# Side-chain substitutions in a minibinder against Csm2

The helical site on the Spirochaetales CRISPR system Cms protein Csm2 poses a problem of mixed chemistry. Nonpolar and aromatic side chains lie among lysines, arginine and aspartates, so a binder must cover greasy surface without stranding charges away from water. Here an 89-residue minibinder is varied against this site. All structures and binding outcomes come from computation, and none is measured at the bench.

Target sequence: MTDNNQGKAAWRAGYNQRPVQQAANLPSLPSLLTENGKLNAELFKEELLTQIAKAIQNVSKSQMRKVFDEVKRHKFALEAGQKWEDIYPQVLMQKAKISYLCKRKSEDNKIDESYYNNLKKLIFQLADDCRSAEAYKAYATFLEALYGYYYEIARRK

Starting binder: MRRRRRHRFNSPEDREAARELKRELVELWERLSRGDISNEELEKMFNRIVDLVEELLGDLEETDEFFEELFRVRNADEAEELFDRWFGE

Here is the predicted structure of the unmutated complex.
Amino acid sequence: MTDNNQGKAAWRAGYNQRPVQQAANLPSLPSLLTENGKLNAELFKEELLTQIAKAIQNVSKSQMRKVFDEVKRHKFALEAGQKWEDIYPQVLMQKAKISYLCKRKSEDNKIDESYYNNLKKLIFQLADDCRSAEAYKAYATFLEALYGYYYEIARRK
Amino acid sequence: MRRRRRHRFNSPEDREAARELKRELVELWERLSRGDISNEELEKMFNRIVDLVEELLGDLEETDEFFEELFRVRNADEAEELFDRWFGE
């Protein structure tokens, strides 16, 4: 939307058609694991991943990278033999970390706050679903897929 | 002496805030370790911790540094050690 610019060309309007700064609502998420304890394929539907990526698209690439790298580190620790019970408090602490980030964005009065609130909701829901090492591995796999969709549409920062 | 917070413990208000912060940090990690904390309780406790740290430090960059260290803590003992490094008497 062009507010204060009166100059307009068709190619410029198309080139500058970014979404309105308010984030879209976060869609409902399937569980990480099916009832049989398997990775839930519903998490990987293109429409779902695209909807989630749009809901968080203005979270900075550096912050999304930090979230993804942290989850991947914990996955590797589990694969290297660290006990789930030693990782689980860190998963709960991810919720505090994202809450801190959102608090800082609200204090900065930035227009991106709604995207960070969507990331917070996403992390809270996924962390709540991580009740085993297998669920955490599914979480890491999901974030890897999501990061790919997010990266294609995120702002260049 | 802590590097950045020497005189903060000279007022009764700062000493009370520091004692509350230590209790909240240790309790947070004890509850995280047991897994017996709801999302509402986690947010309430953590927001109080942020408020106390901001009050005691009075500087956003120092507050960010504290929380970067806190996010690496793994248990209540490490949370207490972190508190002592930043605010210890």

In the starting complex, binder helix 1 lies against the target's Pro89, Gln90, Leu92 and Met93. Helix 2 runs past target Lys95, Ala96 and Tyr100 and also reaches Lys120, Phe124 and Asp128, while helix 3 meets the target from Met93 to Arg104. Substitutions always refer to the binder. Each step is built on and compared with the reference, the best design up to that point.

## 1. L42K/F46M/V50I

With L42K/F46M/V50I, the model finds binding far less likely, and the starting design remains the reference. In the reference, these helix 2 positions form a nonpolar strip: Leu42 lies against target Lys95, Phe46 against Ala96 and Tyr100, and Val50 against Tyr100 and Lys103. The variant cannot be placed reliably, so its contacts are unknown. A lysine facing target Lys95 and the loss of an aromatic ring are both plausible liabilities.

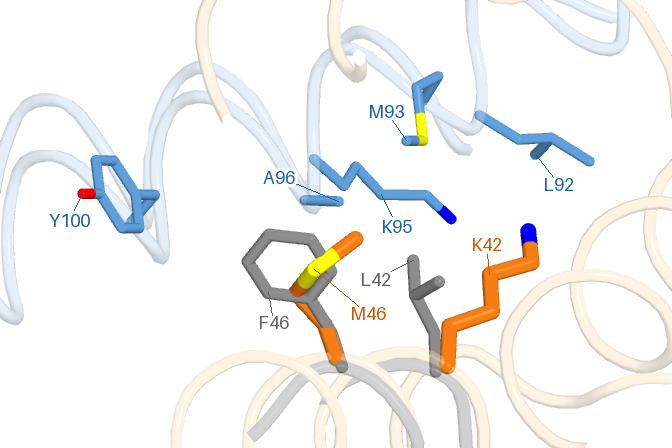
L42K and F46M near target Lys95, Ala96 and Tyr100, with the variant laid onto the earlier pose, old side chains in gray, new ones in orange and target residues in blue. Dashes in these pictures mark polar contacts in a single prediction; the text counts only contacts that most of the models share.

## 2. S33V/N39E

S33V/N39E makes the design much less likely to bind, by the model, and is dropped. Binder position 33 only grazes target Pro89 as either serine or valine. Asn39, on helix 2, hydrogen-bonds to target Lys95 and Asp128, whereas Glu39 stays against Phe124 but loses those bonds and brings a negative charge near Asp128. A neutral amide can both donate and accept hydrogen bonds, which probably suits this oppositely charged pair better.

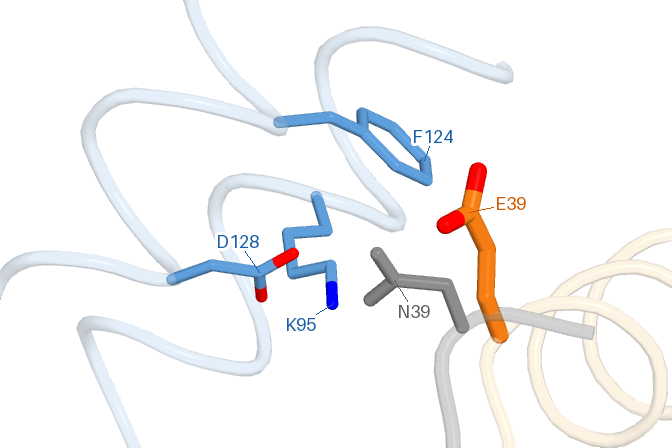
N39E beside target Lys95, Phe124 and Asp128.

## 3. L42V/V50F

For L42V/V50F, the predicted likelihood of binding falls steeply, leaving the reference in place. Binder Val42 still meets target Lys95, and Phe50 still meets Tyr100 and Lys103. Elsewhere, binder Trp29 loses target Pro89 and binder Leu70 loses Met93. Shrinking one helix 2 side chain while enlarging another may shift how the whole binder sits.

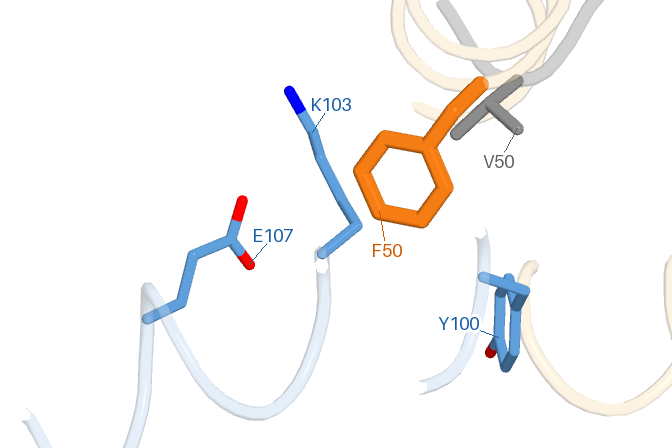
V50F with target Tyr100, Lys103 and Glu107.

## 4. W29Y/L60I

The W29Y/L60I variant is less likely to bind in the model and is not retained. On helix 1, Trp29 spans target Pro89, Gln90 and Met93, but the smaller tyrosine reaches only Met93, which binder Leu70 no longer touches. On helix 3, Ile60 sits closer against target Arg104 than leucine does. That gain apparently fails to make up for the reduced coverage around Pro89 and Met93.

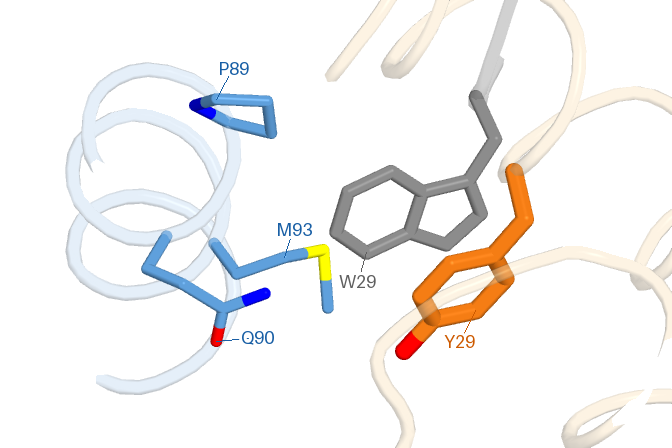
W29Y against target Pro89, Gln90 and Met93.

## 5. F46Y/V50I/R74L

F46Y/V50I/R74L sharply lowers the modelled chance of binding, so the reference stands. Binder residue 46 keeps target Ala96 but trades Tyr100 for Lys95, Ile50 gives up Lys103, and Leu74 in the loop settles against Gln90. Binder Asn39 and Glu43 also leave target Phe124, and binder Phe71 leaves Tyr100. The added hydroxyl at position 46 may fit poorly among nonpolar neighbours, although its effect is not isolated.

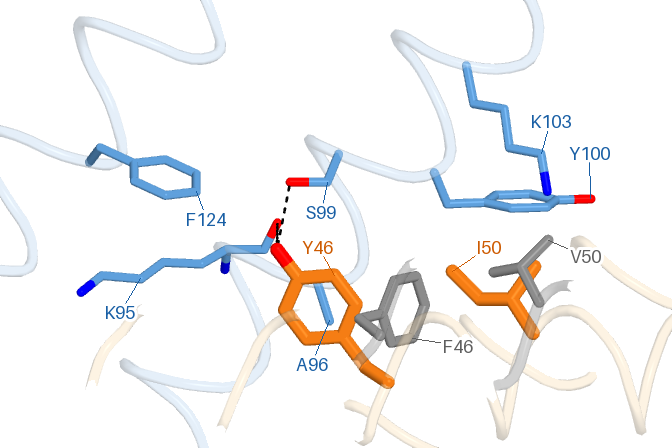
F46Y and V50I near target Lys95, Ala96, Tyr100 and Lys103.

## 6. H7Y/L32A/F71Q

The model rates H7Y/L32A/F71Q far less likely to bind, and it is set aside. Binder position 7 has no lasting target contact in either form. Ala32 no longer reaches target Met93, and Gln71 retains only Lys97 from the Met93, Ala96, Lys97 and Tyr100 surface that phenylalanine covers. Binder Leu28 and Phe46 now touch Met93, but evidently do not compensate, and the hydrogen bond from binder Asp64 to target Tyr100 is also lost.

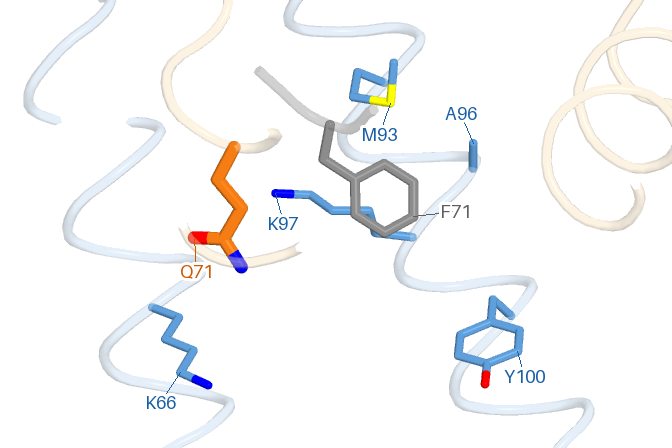
F71Q among target Met93, Ala96, Lys97 and Tyr100.

## 7. F67L/A79V

F67L/A79V is more likely to bind, by the model, and becomes the reference. Leu67 on helix 3 keeps the contact with target Tyr100, while position 79 on helix 4 stays off the interface. Binder Leu28, Leu42 and Glu43 gain contacts with target Met93, Ala96 and Ser99, respectively, as binder Phe71 releases Ala96 and Tyr100. The smaller leucine may let helices 1 and 2 settle closer, though Val79 could contribute through the binder's fold.

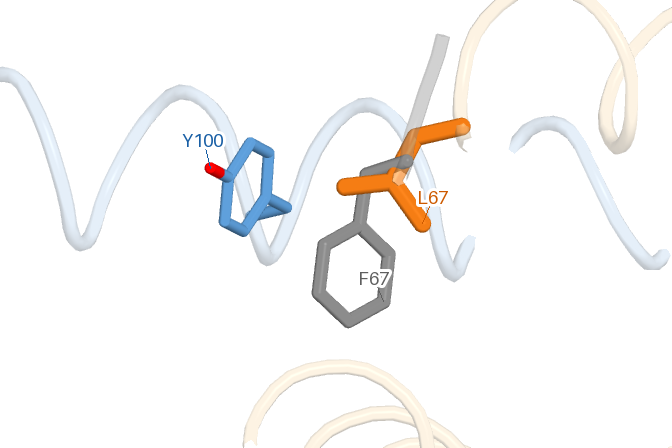
F67L next to target Tyr100.

## 8. W29D/L70F/F71D

With W29D/L70F/F71D, binding becomes far less probable in the model, and the step 7 design remains the reference. Binder Asp29 loses the tryptophan's contact with target Pro89, while Phe70 stays on Met93. Binder Asp71 forms a salt bridge with target Lys97, but abandons Met93 and approaches the like charge of the target's Glu70. Binder Leu28 and Leu32 lose contacts too, suggesting that a salt bridge is poor payment for so much nonpolar surface.

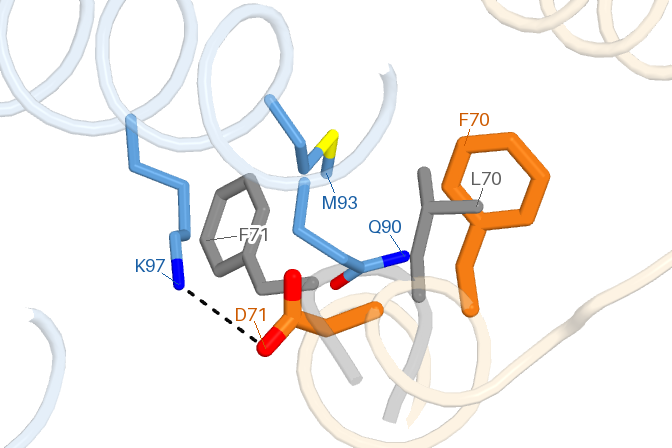
F71D and L70F near target Gln90, Met93 and Lys97.

## 9. N39Y/D64V

N39Y/D64V leaves the design much less likely to bind according to the model, and neither substitution is kept. Binder Tyr39 rests against target Lys95, Ala96 and Phe124 without the asparagine's hydrogen bonds, and the neighbouring Leu42 moves from Lys95 and Ala96 to Leu92. On helix 3, Val64 lacks the aspartate's hydrogen bond to target Tyr100 and its salt bridge with Arg104. Either polar loss could matter, as could crowding by the new ring.

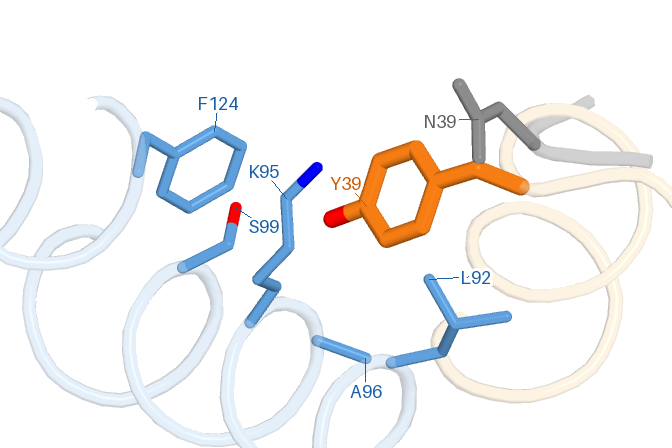
N39Y near target Lys95, Ala96 and Phe124, with the old binder laid onto the new pose.

## 10. L32F/D64H/R74K

L32F/D64H/R74K raises the modelled likelihood of binding, and all three substitutions enter the reference. Binder Phe32 presents a broader face to the same target residues, Pro89, Leu92 and Met93. Lys74 lies against target Gln90, and binder Phe71 regains Tyr100. An unfavourable approach between binder Arg72 and target Arg73 disappears, as does a backbone hydrogen bond from binder Val73 to Gln90.

No single substitution can be credited. However, His64 only skims target Tyr100 and Arg104, so the aspartate's polar bonds appear dispensable, which points toward position 39 as the likelier problem in step 9.

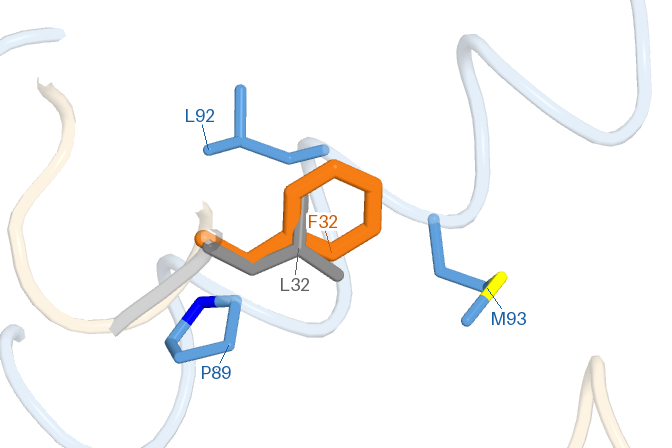
L32F against target Pro89, Leu92 and Met93.

## 11. L42M/E43M

By the model, L42M/E43M is far less likely to bind, and the step 10 design stays as the reference. On helix 2, Met42 keeps target Lys95 but exchanges Ala96 for Phe124. Glu43 hydrogen-bonds to target Ser99, pairs with Lys120 and lies against Phe124, whereas Met43 merely touches Ser99. Methionine offers similar reach but has no carboxylate for those polar partners.

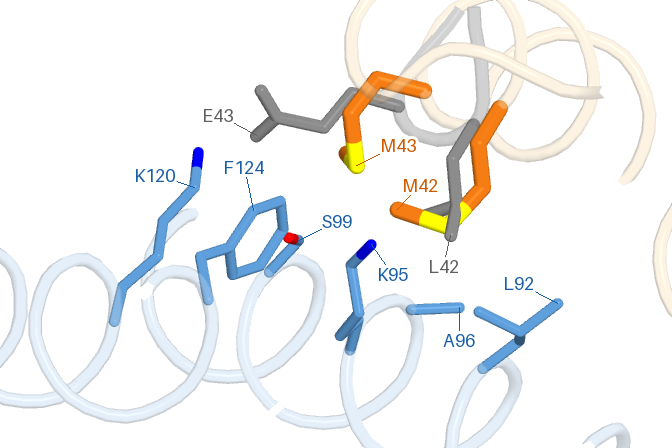
L42M and E43M near target Lys95, Ala96, Ser99, Lys120 and Phe124.

## 12. N39E/E43M/K74R

The predicted chance of binding drops heavily for N39E/E43M/K74R, which is discarded. No dependable binding arrangement emerges, so only the former contacts can be read. The variant removes both the amide that bonds to target Lys95 and Asp128 and the carboxylate that bonds to Ser99 and Lys120. These losses are likelier causes than the return to arginine beside target Gln90, which the earlier references accommodate.

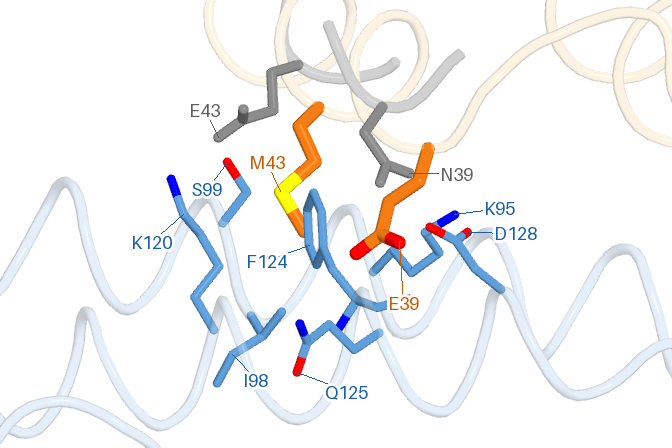
N39E and E43M near target Lys95, Ser99, Lys120 and Asp128, with the variant laid onto the earlier pose.

## 13. E43M/A76L

E43M/A76L is less likely to bind, by the model, and the reference is unchanged. Binder Met43 touches target Ser99 and Phe124, but the hydrogen bond and the Lys120 salt bridge are gone. Binder His64 gains contact with target Arg104, while Lys74 leaves Gln90. Because position 76 on helix 4 makes no sustained target contact, the missing carboxylate is the more direct explanation.

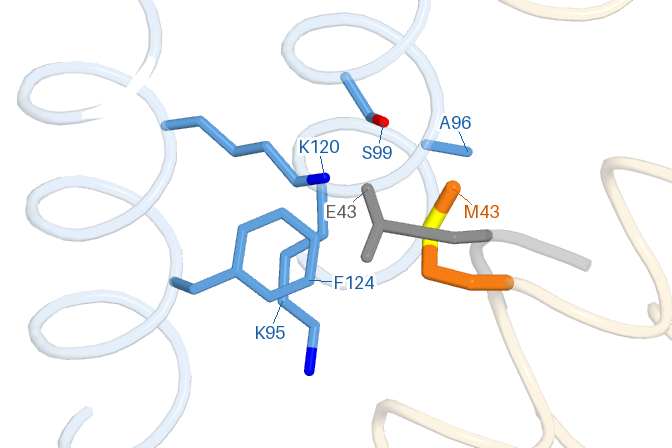
E43M among target Ser99, Lys120 and Phe124.

## 14. R4K/L42M/E43M

For R4K/L42M/E43M, the model puts the chance of binding far below that of the reference, which is retained. Binder position 4 stays clear of the target. Met42 swaps target Ala96 for Leu92, and Met43 lies against Ala96 and Ser99 without polar bonds. A new salt bridge between binder Glu68 and target Lys97 does not rescue the variant, in which binder Phe71 also leaves Tyr100 and binder Arg72 again nears target Arg73.

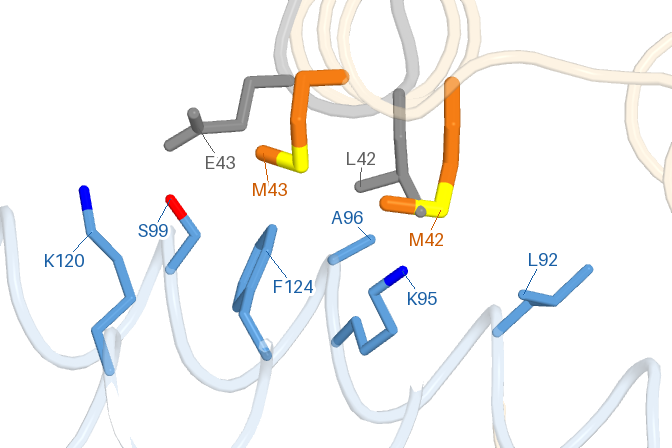
L42M and E43M with target Leu92, Lys95, Ala96 and Ser99.

## 15. L42M/F71Q

L42M/F71Q makes binding much less likely in the model and is not carried forward. The variant has no trustworthy position on the target. It alters both the helix 2 leucine against target Lys95 and Ala96 and the helix 3 ring against Met93, Lys97 and Tyr100. As in step 6, a polar glutamine is probably a poor replacement for that ring, although Met42 may share the cost.

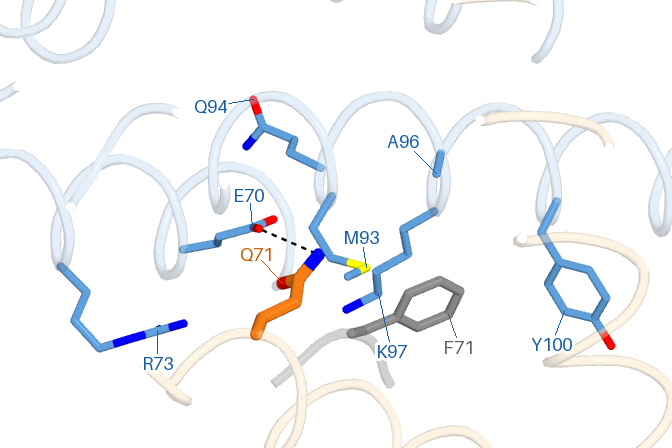
F71Q near target Met93, Lys97 and Tyr100.

## 16. L42M/E43M/V73T

The model judges L42M/E43M/V73T less likely to bind, so the reference holds. Binder Met42 meets target Lys95 and Phe124, and Met43 meets Ser99 and Phe124, again without the glutamate's polar bonds. In the loop, binder residue 73 shifts from brushing target Gln90 to brushing Met93. The penalty is smaller than for the methionine pair alone in step 11, a difference the contacts do not clearly explain.

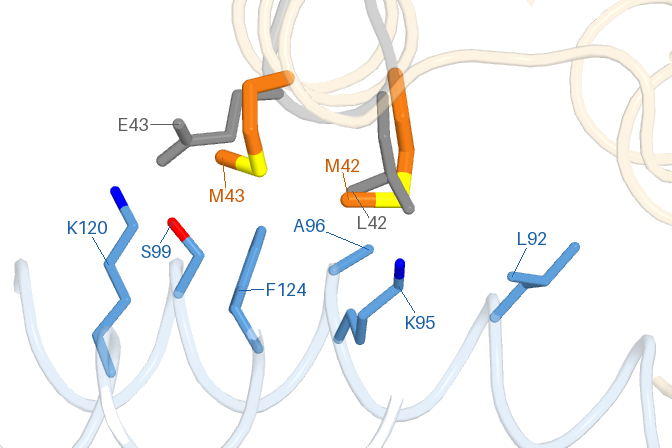
L42M and E43M beside target Lys95, Ser99, Lys120 and Phe124.

## 17. F32Y/F71Y

With F32Y/F71Y, the design is far less likely to bind, by the model, and both phenylalanines are kept. The model settles on no reliable complex. In the reference, both binder rings touch target Met93, with Phe32 also covering Pro89 and Leu92. An added hydroxyl needs room and a hydrogen-bond partner, and one or both positions may be unable to supply them.

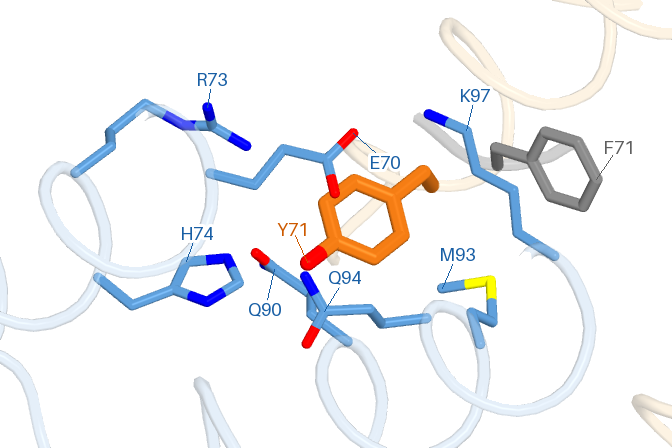
F71Y near target Glu70, Met93, Gln94 and Lys97.

## 18. F32S/F71M

F32S/F71M greatly reduces the predicted likelihood of binding and leaves the reference as it is. Again, the binder cannot be positioned with confidence. Serine at binder position 32 is too small and polar to cover target Pro89, Leu92 and Met93 as a ring does, and methionine at 71 replaces a flat face with a flexible chain. Thinner coverage of Met93 is a plausible cause, but the two effects cannot be separated.

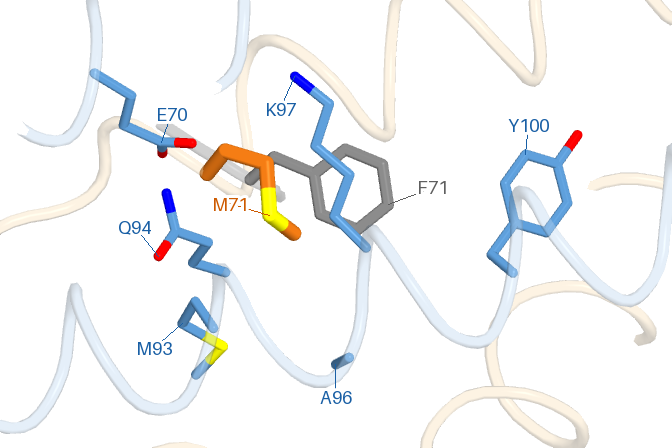
F71M near target Met93, Ala96, Lys97 and Tyr100.

## The final design and what the target favors

The best design is that of step 10, which carries L32F/D64H/F67L/R74K/A79V. It has a confidently modelled interface and is predicted to be more likely to bind than the starting design.

Final binder: MRRRRRHRFNSPEDREAARELKRELVELWERFSRGDISNEELEKMFNRIVDLVEELLGDLEETHEFLEELFRVKNADEVEELFDRWFGE

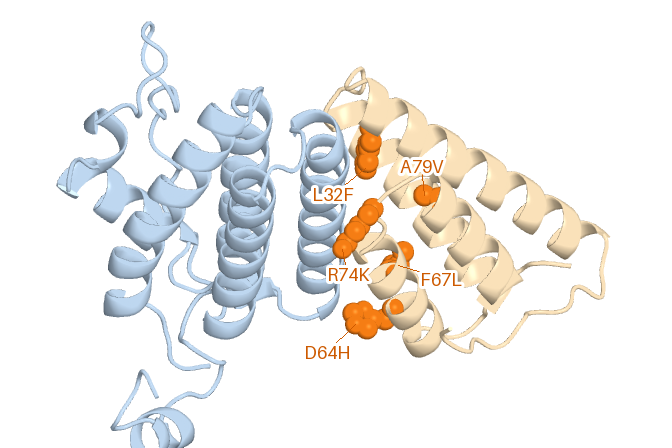
The whole final complex, with the target in pale blue, the binder in pale orange and side chains that differ from the start as orange spheres.

Because every step combines substitutions, preferences at individual positions are inferences. The predictions favor broad nonpolar coverage of the target's Pro89, Leu92 and Met93, supplied by binder Trp29, Phe32 and Leu70, with Phe71 extending from Met93 to Lys97 and Tyr100. Binder Leu42 suits target Lys95 and Ala96, while Phe46, Val50 and Leu67 gather around Tyr100. Larger is not always better, since leucine serves at position 67 and the variants that enlarge Val50 all fare worse in the model.

The favored polar contacts lie on binder helix 2: a neutral Asn39 between target Lys95 and Asp128, and an acidic Glu43 for Ser99 and Lys120. Binder Lys74 lies against target Gln90, and a salt bridge to Arg104 appears optional. The predictions argue against an acid beside target Asp128, methionine in place of binder Glu43, replacing Leu42, and small, polar or hydroxyl-bearing substitutes for the binder's rings around Met93 and Tyr100.